Engineer: The site on this tetratricopeptide repeat protein from Acetobacteraceae mixes aromatic and aliphatic side chains with charged ones, mostly on helices. A nanobody has to cover the greasy parts without burying charges that lack a partner.

The target sequence is: MNYQLSPYHRHFLFPTWIRRIRARKIIRLANQARDARQWSLATENFHEALKQVPHRYDLWVQYGHALKESGLIIDAELSYRIALHGNPECADTYLQLGHVLKLQNRLAEAKAAYQEASRLDPNLSKNI

The starting nanobody is: EVQLVESGGGLVQAGGSLRLSCVASGIDISESILAWYRQPPGNERDWVATIAEDLILYADSVKGRFTVSRDNAKNTLYLQMNSLEPEDTATYYCWDFKHKIWGQGTLVTVSS

Modelled complex:
Amino acid sequence: MNYQLSPYHRHFLFPTWIRRIRARKIIRLANQARDARQWSLATENFHEALKQVPHRYDLWVQYGHALKESGLIIDAELSYRIALHGNPECADTYLQLGHVLKLQNRLAEAKAAYQEASRLDPNLSKNI
Amino acid sequence: EVQLVESGGGLVQAGGSLRLSCVASGIDISESILAWYRQPPGNERDWVATIAEDLILYADSVKGRFTVSRDNAKNTLYLQMNSLEPEDTATYYCWDFKHKIWGQGTLVTVSS
């Protein structure tokens, strides 16, 4: 792609639709790395994808999973919180947030996250 | 080598304002996912805000009072803090998601 579309697009060199096209390959690589349990590579590719398409809140969940599996618990917590800003009705994401808060010994906050997960899916509390 | 240097902290009375800066080198902040964190005395670091492209998110405790912005020409991330409260007292850090790098921090003290 050799041309910018319009001066009314954002200040970046590539328009939003080009960034979405570029992100498709990166997302595929991230998913392949995740499925192969190559967590360091998965985090790198999910991060690169989110640079292009930061409003893909489903990818912030996947990034959180890869970060957690890589032992990067604080980063995983933030990734899950970003995902919940976009999709606040996802019980499973609240559950994961609870887990990473518990790993940090932040028990009151973990309890609040688990309670929200149970509010959104009452059967989920049986598995905590 | 990637470096983040925070500045602009200081002592301010409740209700006041401060603007923090995070000057980056070794990365291009216009293409980075960056965050502000703060660590109150004797406590764990708390997330404050994240910026990724055109996505800017704030913790509930600072929403409406704090604003994140970038100056790409200076490769600098800003945190404008208004209506400061004593509970905002903390060392503030900027954070780069890719390189897992903290700055040295800048202390903000809000007196009542």
């Amino acid at each position: 792609m050799n041309y910018q579309l319009s001066p009314y697009h954002r200040h970046f060199l590539f328009p939003t639709w080009i960034r979405r096209i570029r992100a498709r390959k990166i997302i595929r690589l991230a998913n392949q790395a995740r499925d192969a349990r190559q967590w360091s590579l998965a985090t790198e590719n999910f991060h690169e994808a989110l640079k292009q398409v930061p409003h893909r809140y489903d990818l912030w969940v996947q990034y959180g999973h890869a970060l957690k599996e890589s032992g990067l618990i604080i980063d995983a917590e933030l990734s899950y919180r970003i995902a919940l800003h976009g999709n606040p009705e996802c019980a499973d994401t609240y559950l994961q947030l609870g887990h990473v808060l518990k790993l940090q010994n932040r028990l009151a906050e973990a309890k609040a996250a688990y309670q929200e997960a149970s509010r959104l899916d009452p059967n989920l509390s049986k598995n905590i | 080598e990637v470096q983040l240097v925070e500045s602009g902290g200081g002592l301010v009375q409740a209700g006041g304002s401060l603007r923090l800066s995070c000057v980056a080198s070794g990365i291009d902040i216009s293409e980075s996912i960056l965050a502000w964190y703060r660590q109150p005395p004797g406590n764990e670091r708390d997330w404050v805000a994240t910026i990724a492209e055109d996505l800017i998110l704030y913790a509930d405790s600072v929403k409406g009072r704090f604003t994140v912005s970038r100056d790409n020409a200076k490769n600098t991330l800003y945190l404008q803090m208004n209506s400061l409260e004593p509970e905002d007292t903390a060392t503030y850090y900027c954070w780069d998601f890719k390189h897992k790098i903290w700055g040295q921090g800048t202390l903000v003290t809000v007196s009542s």

Analyst: All structures and effects here are computed by comparing predicted interfaces, and none is measured. Numbering runs sequentially along each chain, without an antibody scheme. Each variant is built on the best binder so far, the template, and compared with it.

Engineer: What do I33T, A52R and I56L do to the binder?

Analyst: I33, in CDR1, rests against target H47, L50, K51 and W60. In CDR2, A52 grazes target P54 and W60, while I56 has no steady contact. Computed binding goes down sharply, and no reliable pose emerges. Lost hydrophobic contact or crowding by arginine could be responsible.

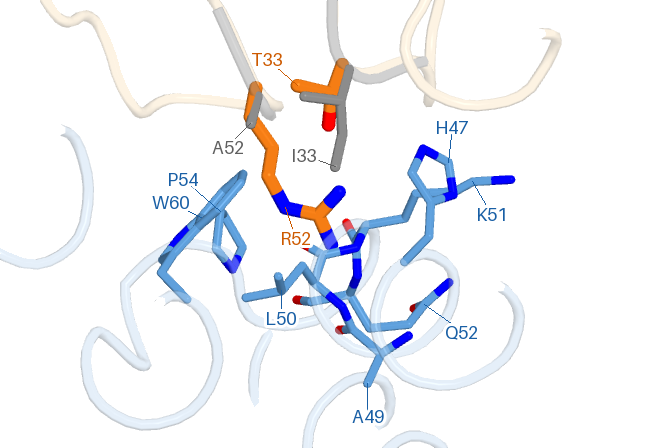
I33T and A52R are laid onto the template's pose near target H47, P54 and W60, with old side chains gray, new ones orange and target residues blue. Throughout, dashed lines are the polar contacts of just the one model drawn; only those that persist from model to model count as bonds in the text.

Engineer: And I33Y with D54F and Y58A?

Analyst: I33 occupies that same patch, D54 hydrogen-bonds to target H55, and binder Y58 has no consistent partner. This variant is predicted to bind much more weakly, and its placement is uncertain. Tyrosine may be too bulky, and phenylalanine cannot keep the hydrogen bond.

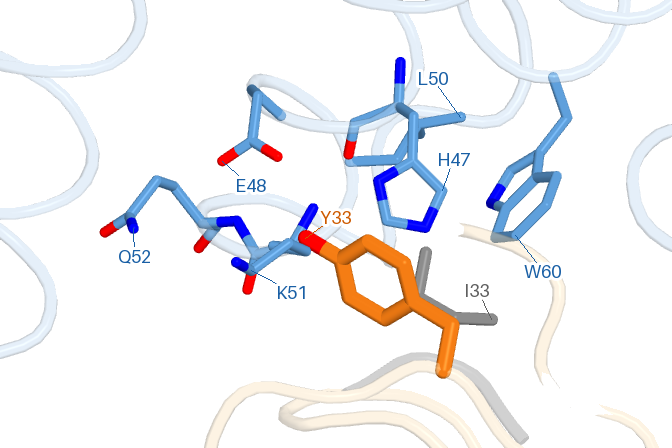
I33Y is overlaid on the template's pose beside target H47, K51 and W60.

Engineer: What about E53I, D54S and F97W?

Analyst: E53 touches target P54 and forms a salt bridge with R19, D54 bonds to target H55, and F97 in CDR3 meets target Y63 and L78. The set is predicted to weaken binding greatly. The binder shifts, W97 meets target H47 and Y63, and positions 53 and 54 disengage, perhaps for want of their polar links.

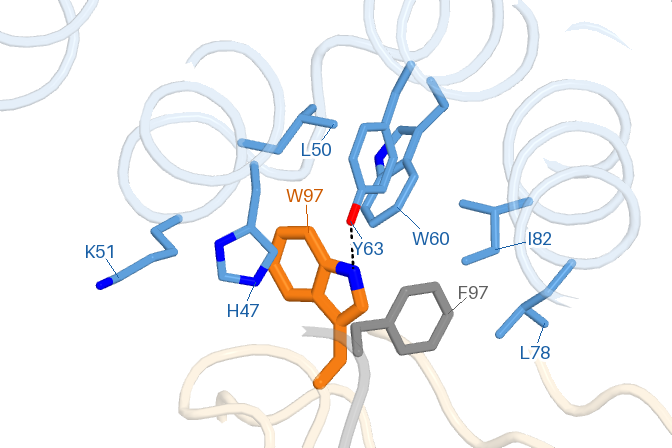
F97W is shown among target H47, Y63 and L78.

Engineer: How do I33V, E53S and K100D fare?

Analyst: I33 lies against target W60 and its neighbours, while E53 and K100 form salt bridges with target R19 and D75. Computed binding drops steeply, leaving no dependable pose. Neither bridge can survive, and the new aspartate may repel target D75.

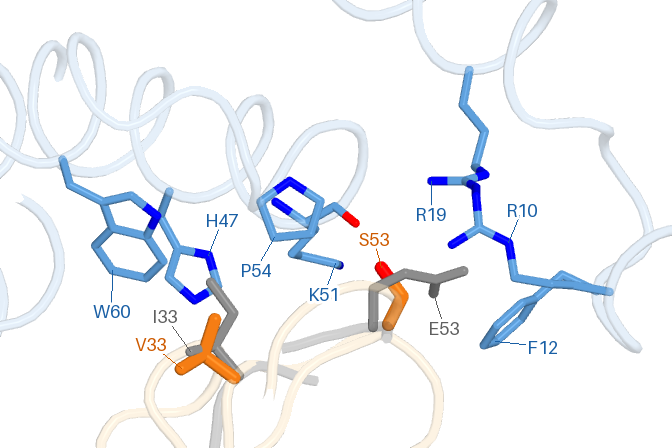
E53S and I33V are placed on the template's pose near target R19, P54 and W60.

Engineer: Suppose the substitutions are S30N, T50D and E53M.

Analyst: S30 has no stable contact, T50 touches target I82, and E53 pairs with target R19. The combination is predicted to be very harmful. The pose is unresolved, but putting a carboxylate against isoleucine while removing a salt bridge is plausibly costly.

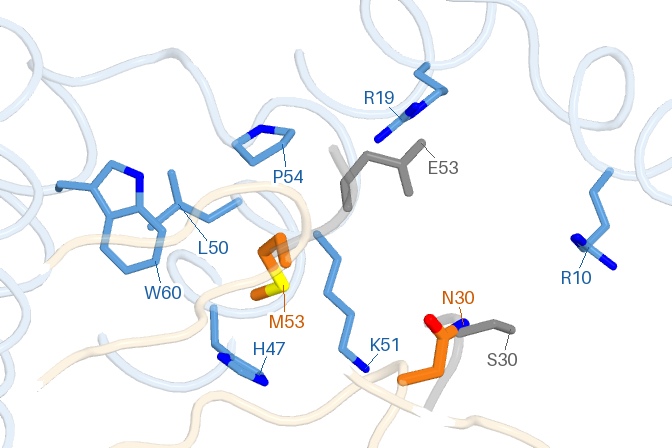
E53M and S30N appear with target R19, K51 and P54.

Engineer: What happens with I33T and E53D?

Analyst: I33 covers the patch around target W60, and E53 reaches target R19 and P54. Computed binding goes far down, with no trustworthy arrangement. Aspartate keeps the charge, so its shorter reach or threonine's polarity may matter.

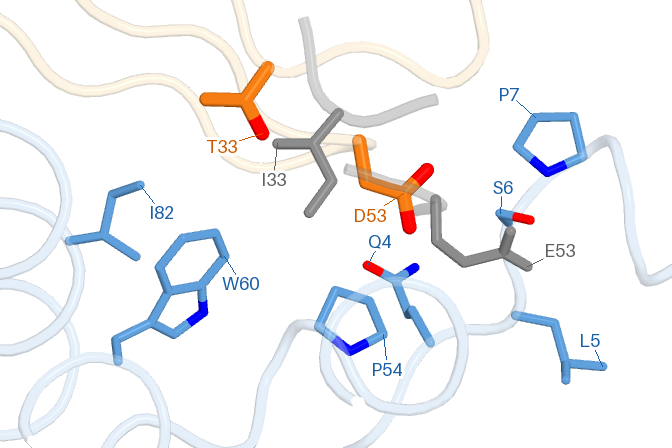
E53D and I33T are drawn with target P54, W60 and I82.

Engineer: And L57F alone?

Analyst: Binder L57 sits against target I82 and H85. With phenylalanine, the nanobody is predicted to bind far more weakly. The ring keeps both contacts and adds target Y57, but binder D54 loses its hydrogen bond to target H55. The extra bulk probably disturbs how CDR2 settles.

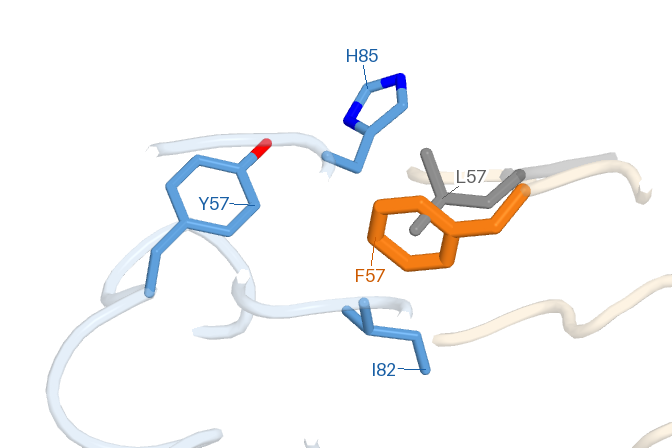
L57F is shown beside target Y57, I82 and H85.

Engineer: What of F97Y, K98I and K100H, all in CDR3?

Analyst: F97 contacts target Y63 and L78. K98 touches target H47 and bridges to E48, close to the like charge of K51, while K100 pairs with target D75. These substitutions are predicted to weaken binding severely. No pose is convincing, possibly because both salt bridges are given up.

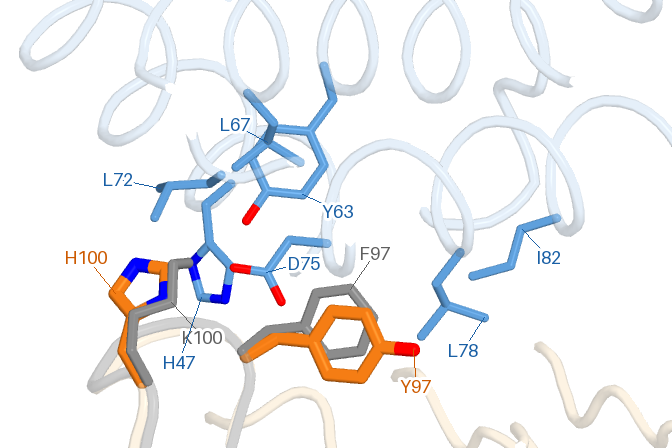
F97Y and K100H are superimposed on the template's pose near target Y63, D75 and L78.

Engineer: How about I33V, L55S and L57E?

Analyst: I33 meets the target's W60 patch, L55 lies along target P54, H55 and Y57, and L57 touches target I82 and H85. Computed binding falls a long way, and the binder finds no clear position. Making both leucines polar likely strips CDR2 of hydrophobic surface.

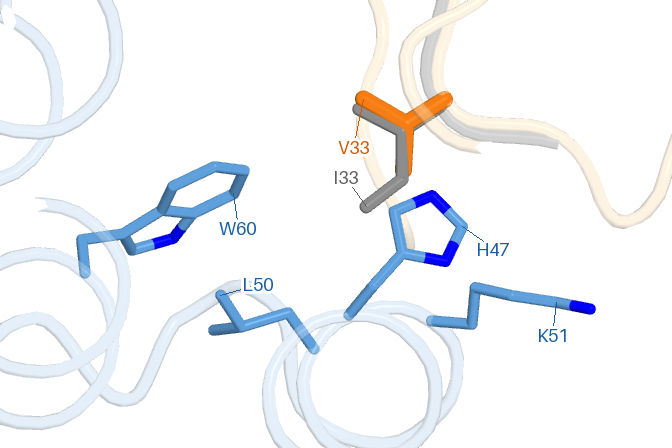
I33V is set onto the template's pose beside target H47, L50, K51 and W60.

Engineer: What do D28I and F97M do?

Analyst: D28 has no steady partner, and F97 lies against target Y63 and L78. Computed binding goes up, so this becomes the template. M97 keeps those contacts and adds target W60 and D75, while I28 stays unengaged. Flexible methionine may fit better than a rigid ring, although neither substitution is tested alone.

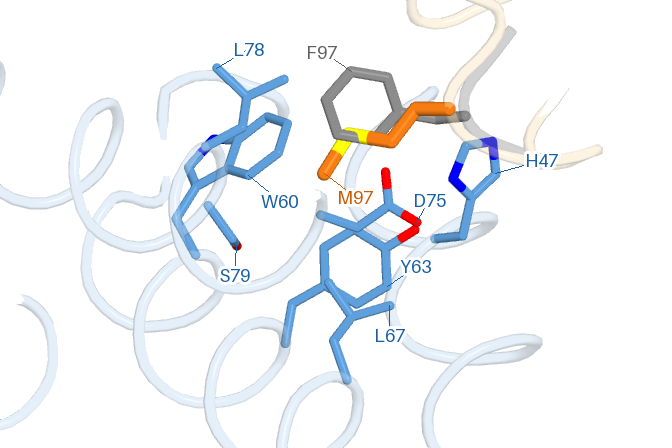
F97M is shown among target W60, Y63, D75 and L78.

Engineer: And L57T?

Analyst: L57 still touches target I82 and H85. Threonine is predicted to strengthen binding and is carried forward. It keeps only the H85 contact, but binder W47, A52 and L55 gain contacts with target R81, W60 and Y57, respectively. A smaller residue may let its neighbours settle closer, which also fits the phenylalanine result.

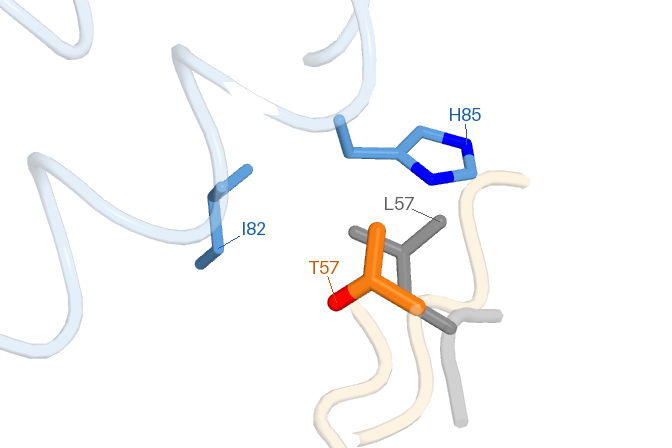
L57T appears next to target I82 and H85.

Engineer: What follows from I33L with K98A?

Analyst: I33 now touches target H47, K51 and W60, and K98 meets target H47 and bridges to E48. The pair is predicted to be harmful, so the template stays. Both new residues retain the packing, and binder K100 picks up target L72. The missing salt bridge is a likely cost, though leucine's shape may contribute.

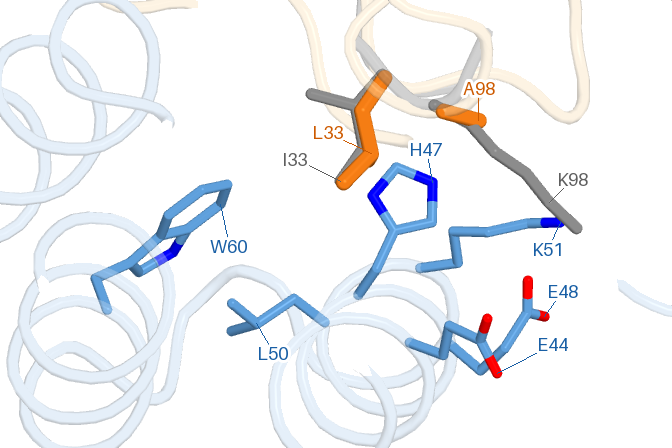
I33L and K98A are drawn with target H47, E48, K51 and W60.

Engineer: What about A52I by itself?

Analyst: A52 rests on target W60. Computed binding goes down. Isoleucine adds target K51 and P54, but binder L55 loses target Y57. Space here seems limited, so a larger side chain may gain contacts at its neighbour's expense.

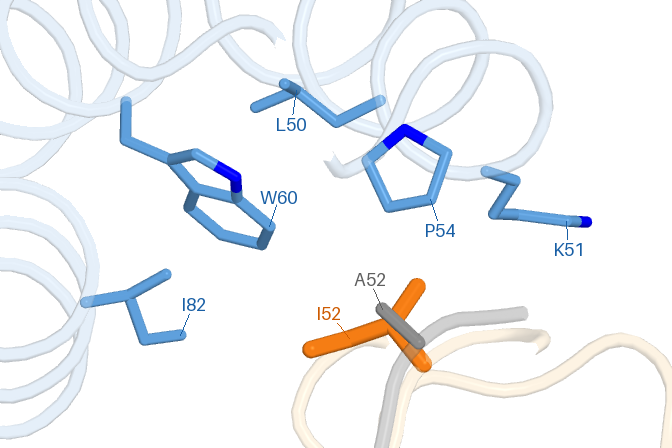
A52I is shown against target K51, P54 and W60.

Engineer: And I33L combined with E53D?

Analyst: I33 contacts target H47, K51 and W60, and E53 contacts target P54 and R19. The variant is predicted to bind much more weakly. The pose moves, L33 keeps only target W60, and D53 merely brushes target K51 and P54. New framework contacts appear, but apparently do not offset losses that include the links to target R19 and H55.

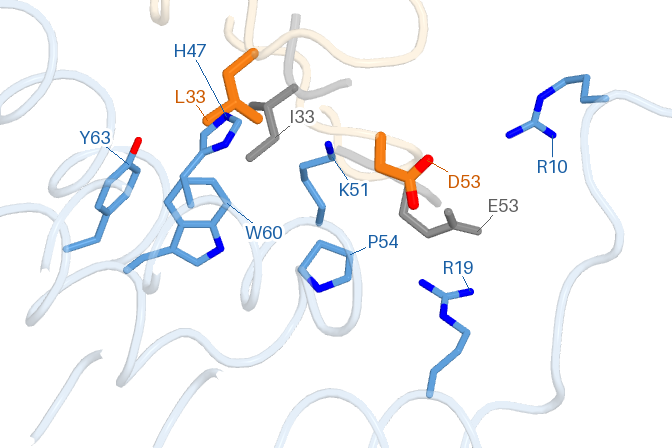
I33L and E53D appear with target R19, K51, P54 and W60.

Engineer: How do I33V, L55I and K98R turn out?

Analyst: I33 has those same partners, L55 lines target P54, H55 and Y57, and K98 engages target H47 and E48, near K51. This variant is predicted to bind more tightly and becomes the template. In a shifted pose, V33 touches only target W60, while I55 adds target I82 and H85. R98 forms a salt bridge with target E44, a hydrogen bond to H47 and a backbone hydrogen bond to D75.

Binder Y37 and R45 gain hydrogen bonds to target E77 and R106, and the bridge to target R19 disappears. Those framework bonds also arise with I33L and E53D, so the added contacts of I55 and R98 seem a better explanation, though no substitution is isolated.

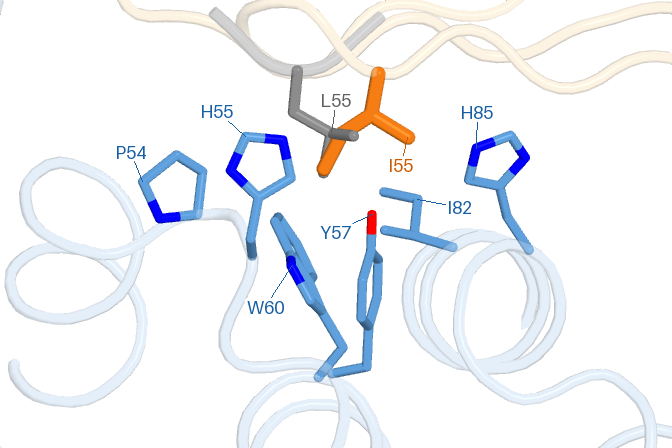
L55I is shown among target P54, H55, Y57, I82 and H85.

Engineer: What do A52Q and R98W do?

Analyst: A52 sits on target W60, and R98 links target E44, H47 and D75. Computed binding goes down heavily. Q52 hydrogen-bonds to the backbone of target P54, and W98 lies against target H47, K51, W60 and Y63. That packing probably cannot replace arginine's polar network, and glutamine may crowd CDR2, where D54 loses its bond to target H55.

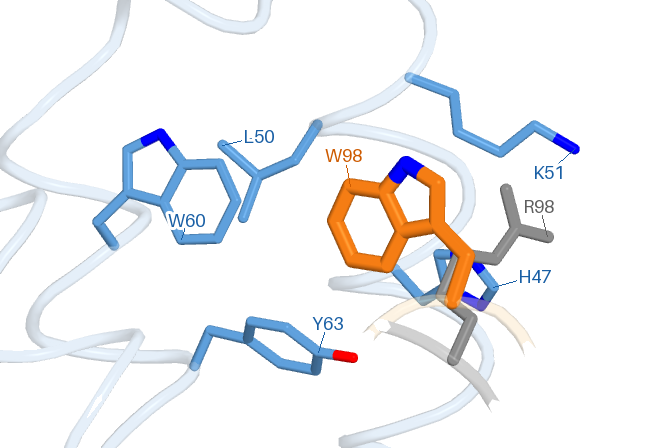
R98W is shown near target H47, K51, W60 and Y63, with the old binder laid onto the new pose.

Engineer: And E53S, I56T and K100D?

Analyst: Here E53 touches target P54, I56 skims target H85, and K100 leans on target L72. The set is predicted to be strongly harmful, with no settled pose. These modest contacts don't explain so large a loss, although aspartate might be repelled by target D75.

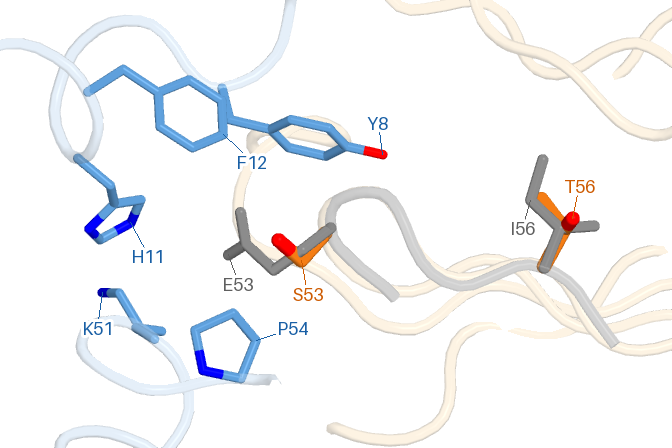
E53S and I56T are overlaid on the template's pose with target Y8, K51 and P54.

Engineer: What about I55F with R98V?

Analyst: I55 spans target P54, H55, Y57, I82 and H85, while R98 bonds to target E44, H47 and D75. The pair is predicted to weaken binding greatly, and no reliable complex results. Valine cannot make arginine's side-chain bonds, and phenylalanine may overfill isoleucine's space.

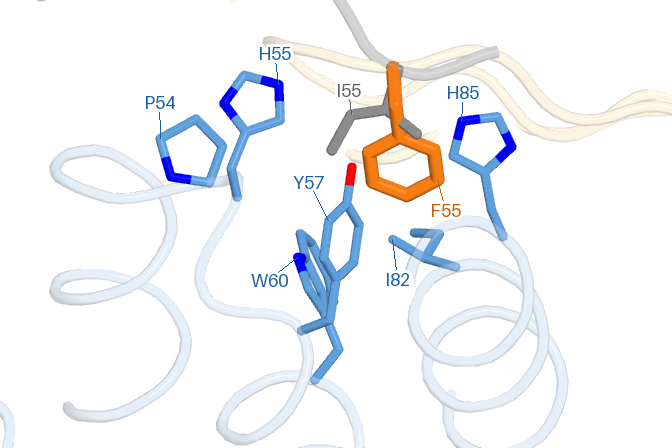
I55F is placed on the template's pose among target P54, Y57, I82 and H85.

Engineer: Which design comes out best overall?

Analyst: The one carrying D28I, I33V, L55I, L57T, F97M and K98R. It is predicted to bind far more tightly than the start, with a confidently modelled interface.

Its sequence is: EVQLVESGGGLVQAGGSLRLSCVASGIIISESVLAWYRQPPGNERDWVATIAEDIITYADSVKGRFTVSRDNAKNTLYLQMNSLEPEDTATYYCWDMRHKIWGQGTLVTVSS

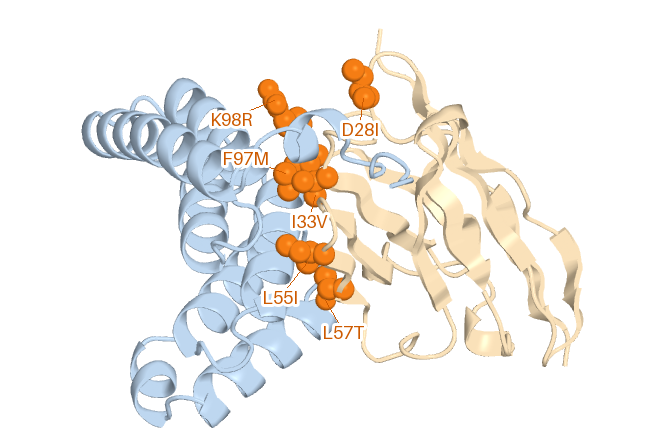
The final complex shows the target in pale blue and the binder in pale orange, with side chains that differ from the start as orange spheres.

Engineer: So what does this target want from a binder?

Analyst: The predictions favor aliphatic side chains over its hydrophobic surface: V33 on target W60, I55 between target P54 and I82, and M97 against target Y63 and L78. They favor small residues at binder positions 52 and 57, alanine and threonine, the choices supported by single substitutions.

Polar partners surround that packing. R98 engages target E44, H47 and D75, while binder D54, Y37, W95 and R45 hydrogen-bond to target H55, E77, D75 and R106, respectively.

The predictions argue against extra bulk at 52 or 57, even when it adds contacts. Less certainly, because the substitutions come in groups, they favor keeping E53 and K100 and avoiding acids at 50, 57 and 100, aromatic rings at 33, 55 and 97, and loss of the positive charge at 98.